# Mutating a nanobody against a bacterial Pleckstrin homology domain-containing protein

The target is a bacterial Pleckstrin homology domain-containing protein from Lactobacillaceae.

Target sequence: MYNQITITPTELIVSPAGLDRLWAMKGAIRVPWRHVTGIFRDQGAFEERKGFRLPGTAIPGLYYAGSFFYDGQRRFYNVRRNSPIVVITLINEGYDRLILSVENPATVIERVTGHLLNEA

Starting nanobody, numbered sequentially along its chain: QVQLVESGGGLVQAGGSLRLSCAASGFLSDIYNILWFRRAPGKEREFVAAIKLSDDSTFYTDSVQGRFTISRDHAKNTVSLQMNSLRPEDTAVYYCAAKVVGPSSVLFYWGQGTRVTVSA

In silico complex, binder last:
């Protein structure tokens, strides 16, 4: 299952897939565009060192879901093995990075980049 | 890979002036703009000024318009922020940033910051 990325005039909205959002006490992640600092594709993110795991589910070889703390940063992973992965970098938010499996990475990157170029 | 080094911070009386500099090195060809952000104690990092490298057009947040001037030294690959008529509320750590735009990515590179203190 893939995360859903909704792009509005004012916000980037991430709707996590494959997680019980009630269990995580978290619905969609909503970020104003001024807090989004970058986006890039990173297939190595599935295998990378993720640091200290906060409450969440990880199944070796299949997926990682939840919050991790690494190198002074709080990172949200919702990634599956052998899927397209994008990284979204943030400022002034509870997460410094969102690391997400998405169905159409080129489309997501193009649309997010369009908003980032319109900001100062 | 872009490296940014800020300089010029310090202590100054209200009404005074400081000039900050940002020296960029590394892969400079893909830099879209150079920006200044600041973070006052207990506050979020906020945009201050930017210069677009294609045409040297400049942008400022409202609170600094008319007092701060961002400019570029093409010979030295530096960007400067001339800060005039300084006020105690301008006290912050000032960060230089480079927005780098690739074919399928946007990335911010950040300096470590330089401290500016404006005394009453």
């Amino acid at each position: 299952m893939y995360n859903q990325i909704t792009i509005t005039p004012t916000e980037l909205i991430v709707s996590p897939a494959g997680l019980d959002r009630l269990w995580a006490m978290k619905g969609a992640i909503r970020v104003p565009w001024r807090h989004v600092t970058g986006i890039f594709r990173d297939q190595g993110a599935f295998e990378e060192r993720k640091g200290f795991r906060l409450p969440g589910t990880a199944i070796p070889g299949l997926y990682y879901a939840g919050s991790f703390f690494y190198d002074g940063q709080r990172r949200f992973y919702n990634v599956r093995r052998n899927s397209p992965i994008v990284v979204i970098t943030l400022i002034n938010e509870g997460y410094d990075r969102l690391i997400l499996s998405v169905e159409n990475p080129a489309t997501v990157i193009e649309r997010v980049t369009g908003h980032l170029l319109n900001e100062a | 890979q872009v490296q940014l080094v800020e300089s010029g911070g310090g202590l100054v009386q209200a009404g005074g002036s400081l000039r900050l500099s940002c020296a960029a090195s590394g892969f400079l060809s893909d830099i879209y703009n150079i920006l200044w952000f600041r973070r006052a104690p207990g506050k979020e990092r906020e945009f201050v000024a930017a210069i677009k490298l294609s045409d040297d057009s400049t942008f400022y947040t409202d609170s600094v318009q008319g007092r701060f001037t961002i400019s570029r030294d093409h010979a030295k690959n530096t960007v400067s922020l001339q800060m005039n008529s300084l006020r105690p509320e301008d006290t912050a750590v000032y960060y230089c940033a480079a927005k780098v735009v690739g074919p399928s990515s946007v990335l911010f590179y950040w300096g470590q910051g330089t401290r500016v203190t404006v005394s009453a």

All structures and binding outcomes here are computational estimates, and none has been measured.

Mutant 1. The mutation in question is Y32F, and predicted binding improves. In the binder's CDR1, Y32 rests against L117 on a target helix. Phenylalanine keeps the ring and drops the hydroxyl, but makes no consistent contact with the target in this model, so the contacts do not explain the gain. Y32F is carried forward as the running best.

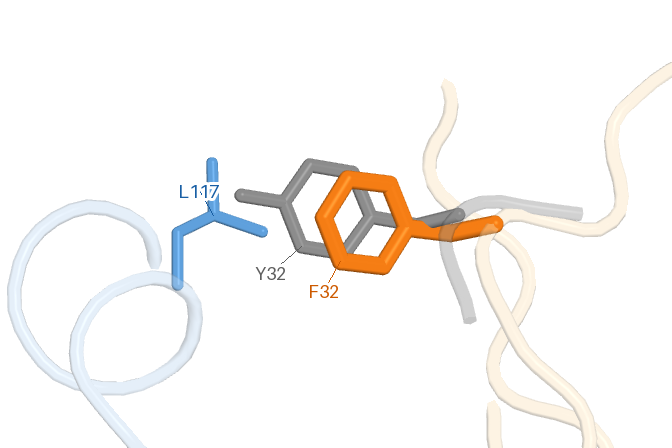
Y32F beside target L117, with the old side chain in gray, the new one in orange and the target in blue. These views use one predicted model apiece and draw its polar contacts as dashes; the discussion ignores those that don't recur across predictions.

Mutant 2. S105E is likely a major setback. S105, in CDR3, lies against F40 on a target strand, and with glutamate there the nanobody can no longer be placed reliably. A longer, charged side chain may be hard to accommodate beside that aromatic ring. The running best keeps S105.

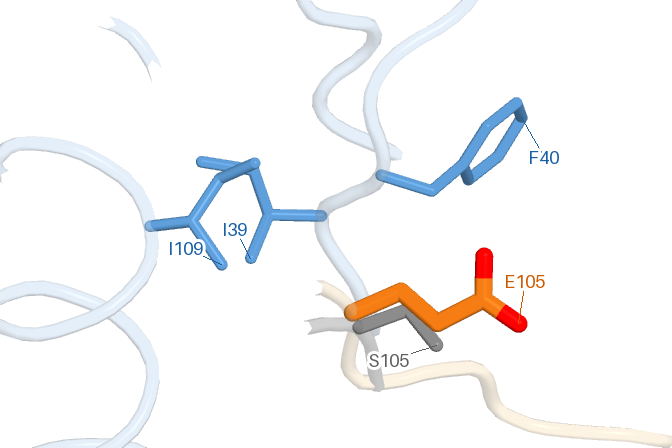
S105E with target I39, F40 and I109.

Mutant 3. For the V106L mutant, binding probably improves. In CDR3, V106 hydrogen-bonds backbone to backbone with target I39 and touches target G38, T113 and L116. Leucine preserves the bond and trades G38 for L117, suggesting that its extra reach fits the helix better. Elsewhere, binder K99 regains a hydrogen bond to the backbone of target E119, also seen in the starting design, and binder F108 gains a backbone pairing with target T37. The running best becomes Y32F/V106L.

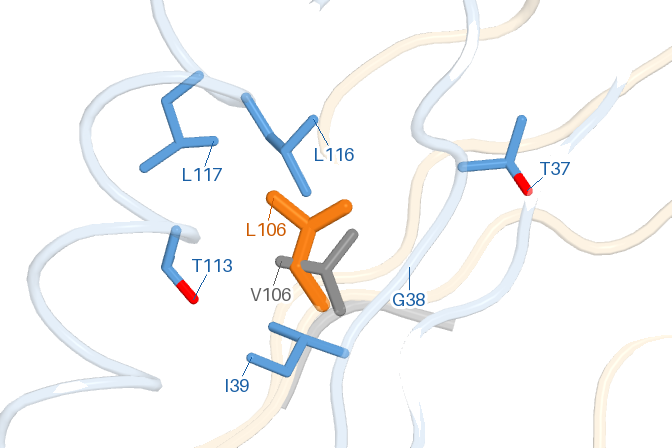
V106L among target T37, G38, I39, T113, L116 and L117.

Mutant 4. Modeled here is L107I, which appears to impair binding. Both isomers contact target F40 from CDR3, so no lost partner accounts for the result. Isoleucine branches at the beta carbon, right next to the backbone, and that shape may sit less comfortably between binder residues that pair with the target strand. L107 stays.

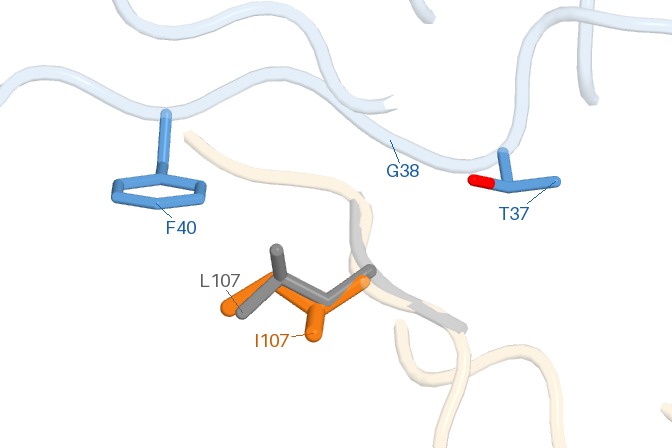
L107I with target T37, G38 and F40.

Mutant 5. When introduced into this binder, N33S is predicted to improve binding. This CDR1 residue only grazes target A120, whether as asparagine or as the smaller serine, and the binder's framework residue F47 loses its own contact with A120. Neither observation explains the improvement. The running best is now Y32F/N33S/V106L.

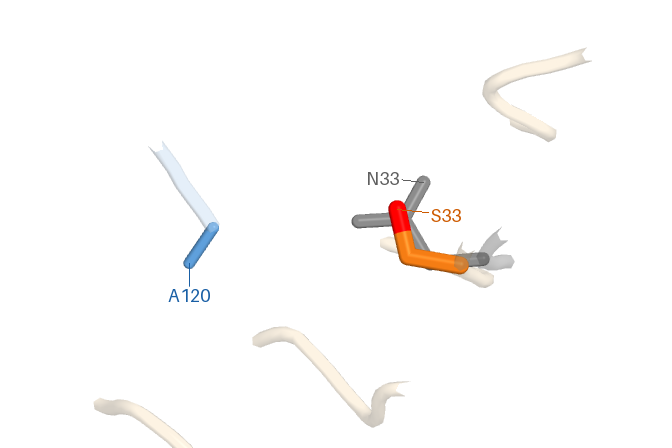
N33S near target A120.

Mutant 6. The mutation examined is K99W, and predicted binding worsens sharply. From CDR3, K99 hydrogen-bonds to the backbone of target L116, E119 and A120, where the helix gives way to the chain's tail. With tryptophan, no dependable binding arrangement emerges. A rigid, bulky indole presumably cannot replace a flexible side chain whose amino group donates hydrogen bonds in several directions. K99 is retained.

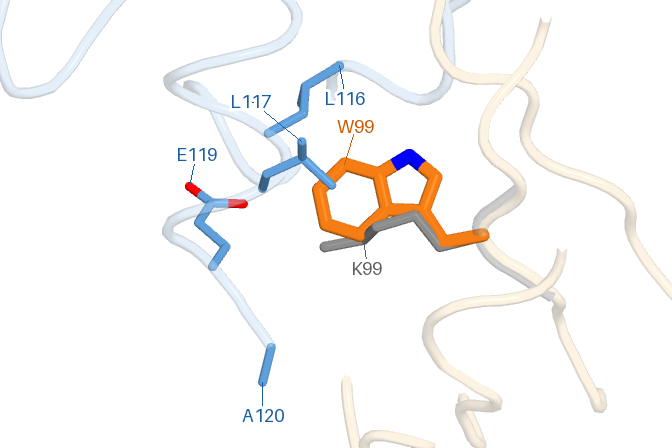
K99W laid onto the earlier design's pose, with target L116, L117, E119 and A120.

Mutant 7. K99R is likely a severe setback. Arginine preserves the positive charge and can donate hydrogen bonds, yet the modeled complex becomes uncertain. Taken with K99W, this suggests that the target backbone around L116, E119 and A120 suits lysine's particular reach and compact tip, and that charge alone is insufficient. Lysine stays.

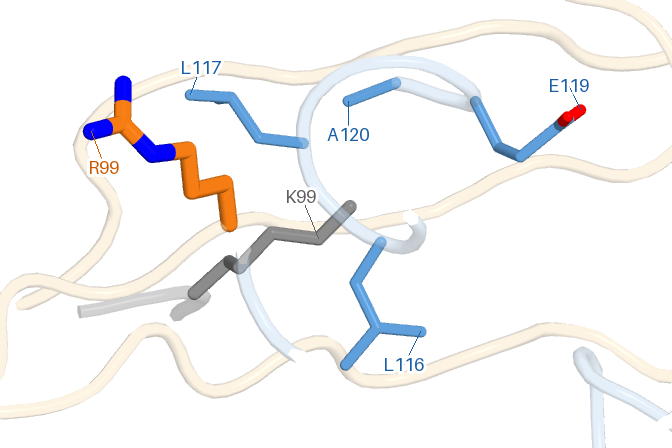
K99R with target L116, L117, E119 and A120.

Mutant 8. With L106V, which restores the starting residue now that S33 is present, binding probably deteriorates. Valine keeps the backbone bond to target I39 but touches target G38 in place of L117, and binder F108 loses its backbone bond to target T37. This mirrors mutant 3 and supports the idea that leucine helps seat the neighboring stretch of CDR3. The running best keeps L106.

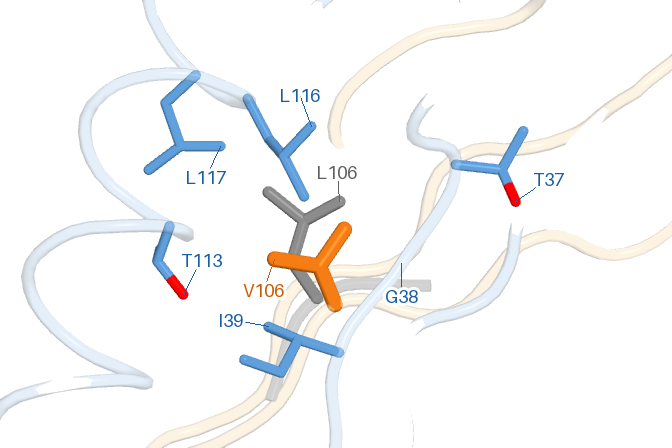
L106V among target T37, G38, I39, T113, L116 and L117.

Mutant 9. The model now carries F108Q, which appears to impair binding greatly. F108, in CDR3, leans on target T37 and pairs with its backbone. Glutamine holds no lasting contact, the nanobody shifts position, and binder K99 loses its bond to target E119. Glutamine has the same backbone atoms to offer, so the ring probably helps hold them in place. F108 is kept.

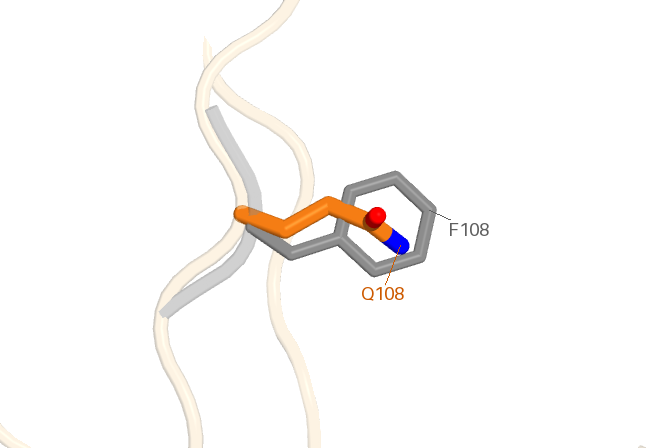
F108Q with the old binder laid onto the new pose and no target residue near enough to draw.

Mutant 10. Placed in this binder, V101I is expected to weaken binding substantially. Valine and isoleucine both meet target L117 from CDR3 and differ by just a methylene group. Tight space is one possibility, but the contacts leave the size of the loss unexplained. V101 stays.

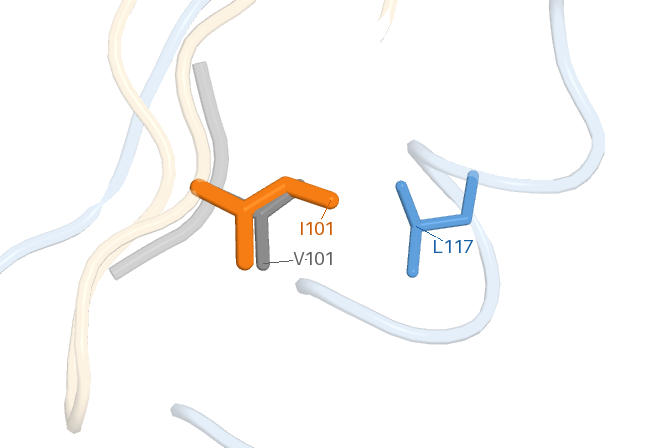
V101I beside target L117.

Mutant 11. Here the mutation is L107Y, and predicted binding worsens. Tyrosine maintains leucine's contact with target F40 and also reaches target T89, while binder F47 again touches target A120. Touching more of the target need not mean fitting it better, and the large ring may cost more to accommodate than it contributes. The running best keeps L107.

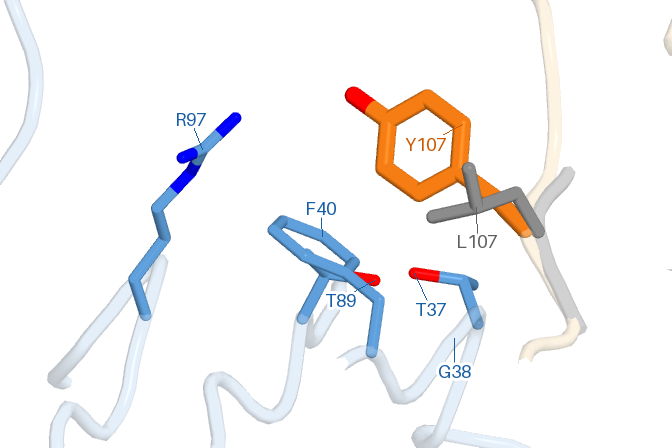
L107Y with target T37, G38, F40, T89 and R97.

Mutant 12. L106W is likely a large step backward. Leucine bonds to the backbone of target I39 and nestles against target T113, L116 and L117, whereas the tryptophan mutant has no trustworthy placement. Alongside the valine results, this suggests a hydrophobic space of limited size, which valine underfills and tryptophan overfills. L106 is retained.

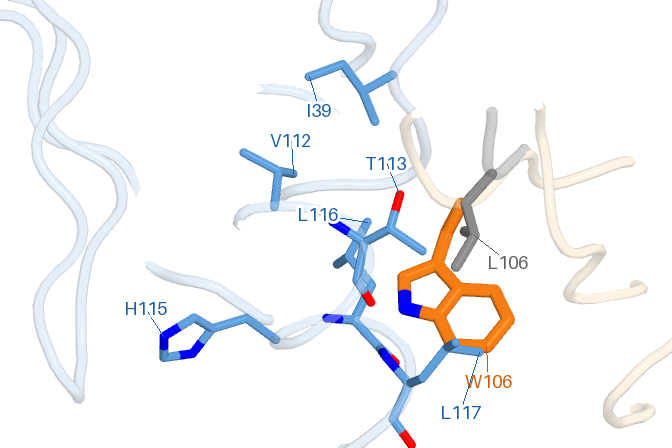
L106W laid onto the earlier design's pose, with target I39, V112, T113, H115, L116 and L117.

Mutant 13. For the F59V mutant, binding probably deteriorates badly. F59, in CDR2, lies against A120, the last residue of the target chain. With valine, the prediction no longer settles on a convincing complex. The shorter side chain may fail to reach A120, or may support the surrounding binder surface less well. F59 stays.

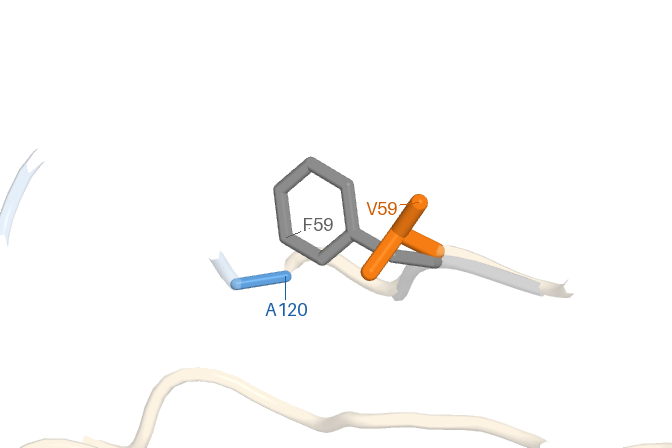
F59V laid onto the earlier design's pose, with target A120.

Mutant 14. This model tests F108S, and it appears to damage binding severely. Where phenylalanine contacts target T37 and bonds to its backbone, serine leaves the position of the whole nanobody in doubt. Both polar replacements fare poorly despite their different lengths, which points to a need for a large nonpolar side chain. The running best keeps F108.

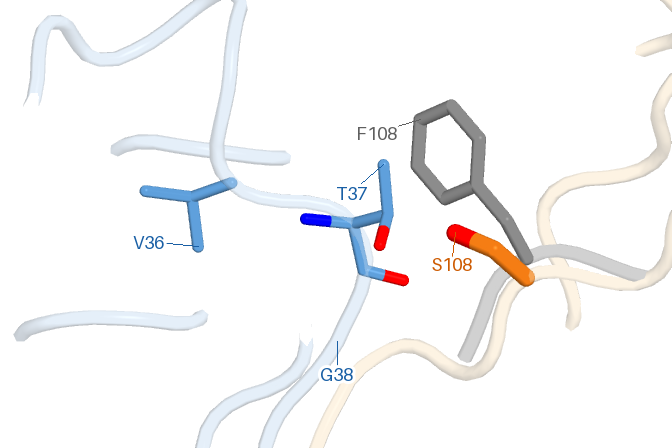
F108S laid onto the earlier design's pose, with target V36, T37 and G38.

Mutant 15. Once introduced, F32V is predicted to impair binding heavily. Although F32 has no consistent partner in mutant 1, it does rest against target L117 in the running best. Valine yields no reliable bound structure. Since tyrosine and phenylalanine both support a modeled complex, a ring probably supplies reach or shape that a small hydrophobic residue lacks. F32 is kept.

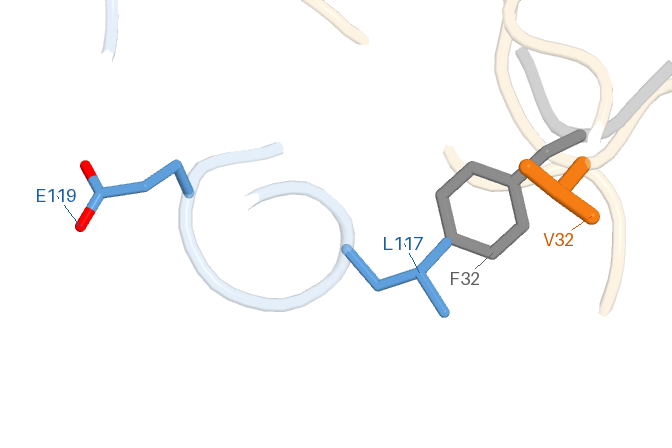
F32V with target L117 and E119.

Mutant 16. The mutation considered is L107Q, and predicted binding holds about level. Glutamine contacts target F40 as leucine does, and binder F47 recovers its contact with target A120. Shape may therefore matter more than polarity here, since leucine and glutamine both lack isoleucine's beta branch and tyrosine's ring. With no clear gain, the running best keeps L107.

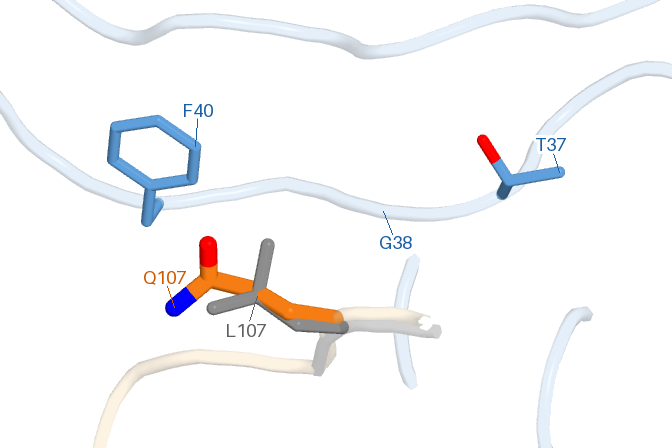
L107Q with target T37, G38 and F40.

The best design overall is Y32F/N33S/V106L. It is predicted to bind far better than the starting nanobody, and its interface is modeled with confidence.

Final sequence: QVQLVESGGGLVQAGGSLRLSCAASGFLSDIFSILWFRRAPGKEREFVAAIKLSDDSTFYTDSVQGRFTISRDHAKNTVSLQMNSLRPEDTAVYYCAAKVVGPSSLLFYWGQGTRVTVSA

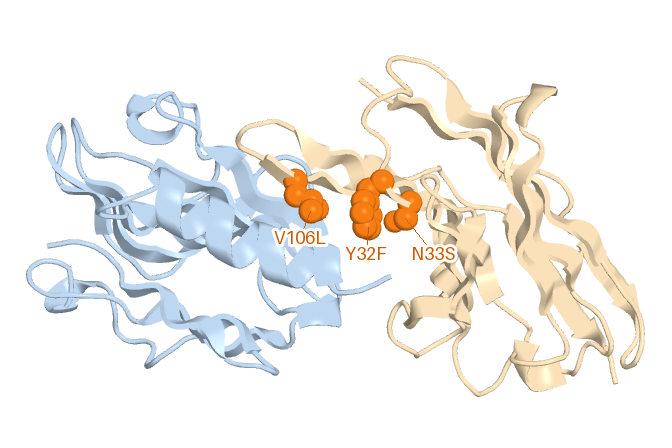
The whole final complex, with the target in pale blue, the binder in pale orange and the side chains changed by Y32F/N33S/V106L as orange spheres.

The predictions favor a binder whose CDR3 pairs with the target strand at T37 and I39 while covering the helix face at T113, L116 and L117. Binder position 106 does both jobs and is best served by leucine, with valine apparently too small and tryptophan too large. Position 108 favors phenylalanine over polar residues. Position 99 favors lysine for bonding to the target backbone at the end of the helix, where even arginine is a poor substitute.

Around that core, the models prefer valine at binder position 101 and phenylalanine at 32, both against target L117, and phenylalanine at 59 against target A120. Serine is preferred to asparagine at binder position 33, for reasons the contacts do not reveal. Beside target F40, binder position 105 favors small, neutral serine over glutamate, while 107 accepts leucine or glutamine more readily than isoleucine or tyrosine. In the binder's framework, F37 and W110 meet target I91, and E44 and R45 meet target N92, though their preferences are untested.

The predictions argue against removing the binder's rings at 32, 59 and 108, enlarging V101 or L106, placing glutamate at 105, or replacing K99. They also advise caution with conservative swaps, because this surface appears to distinguish between side chains of similar chemistry and different shape.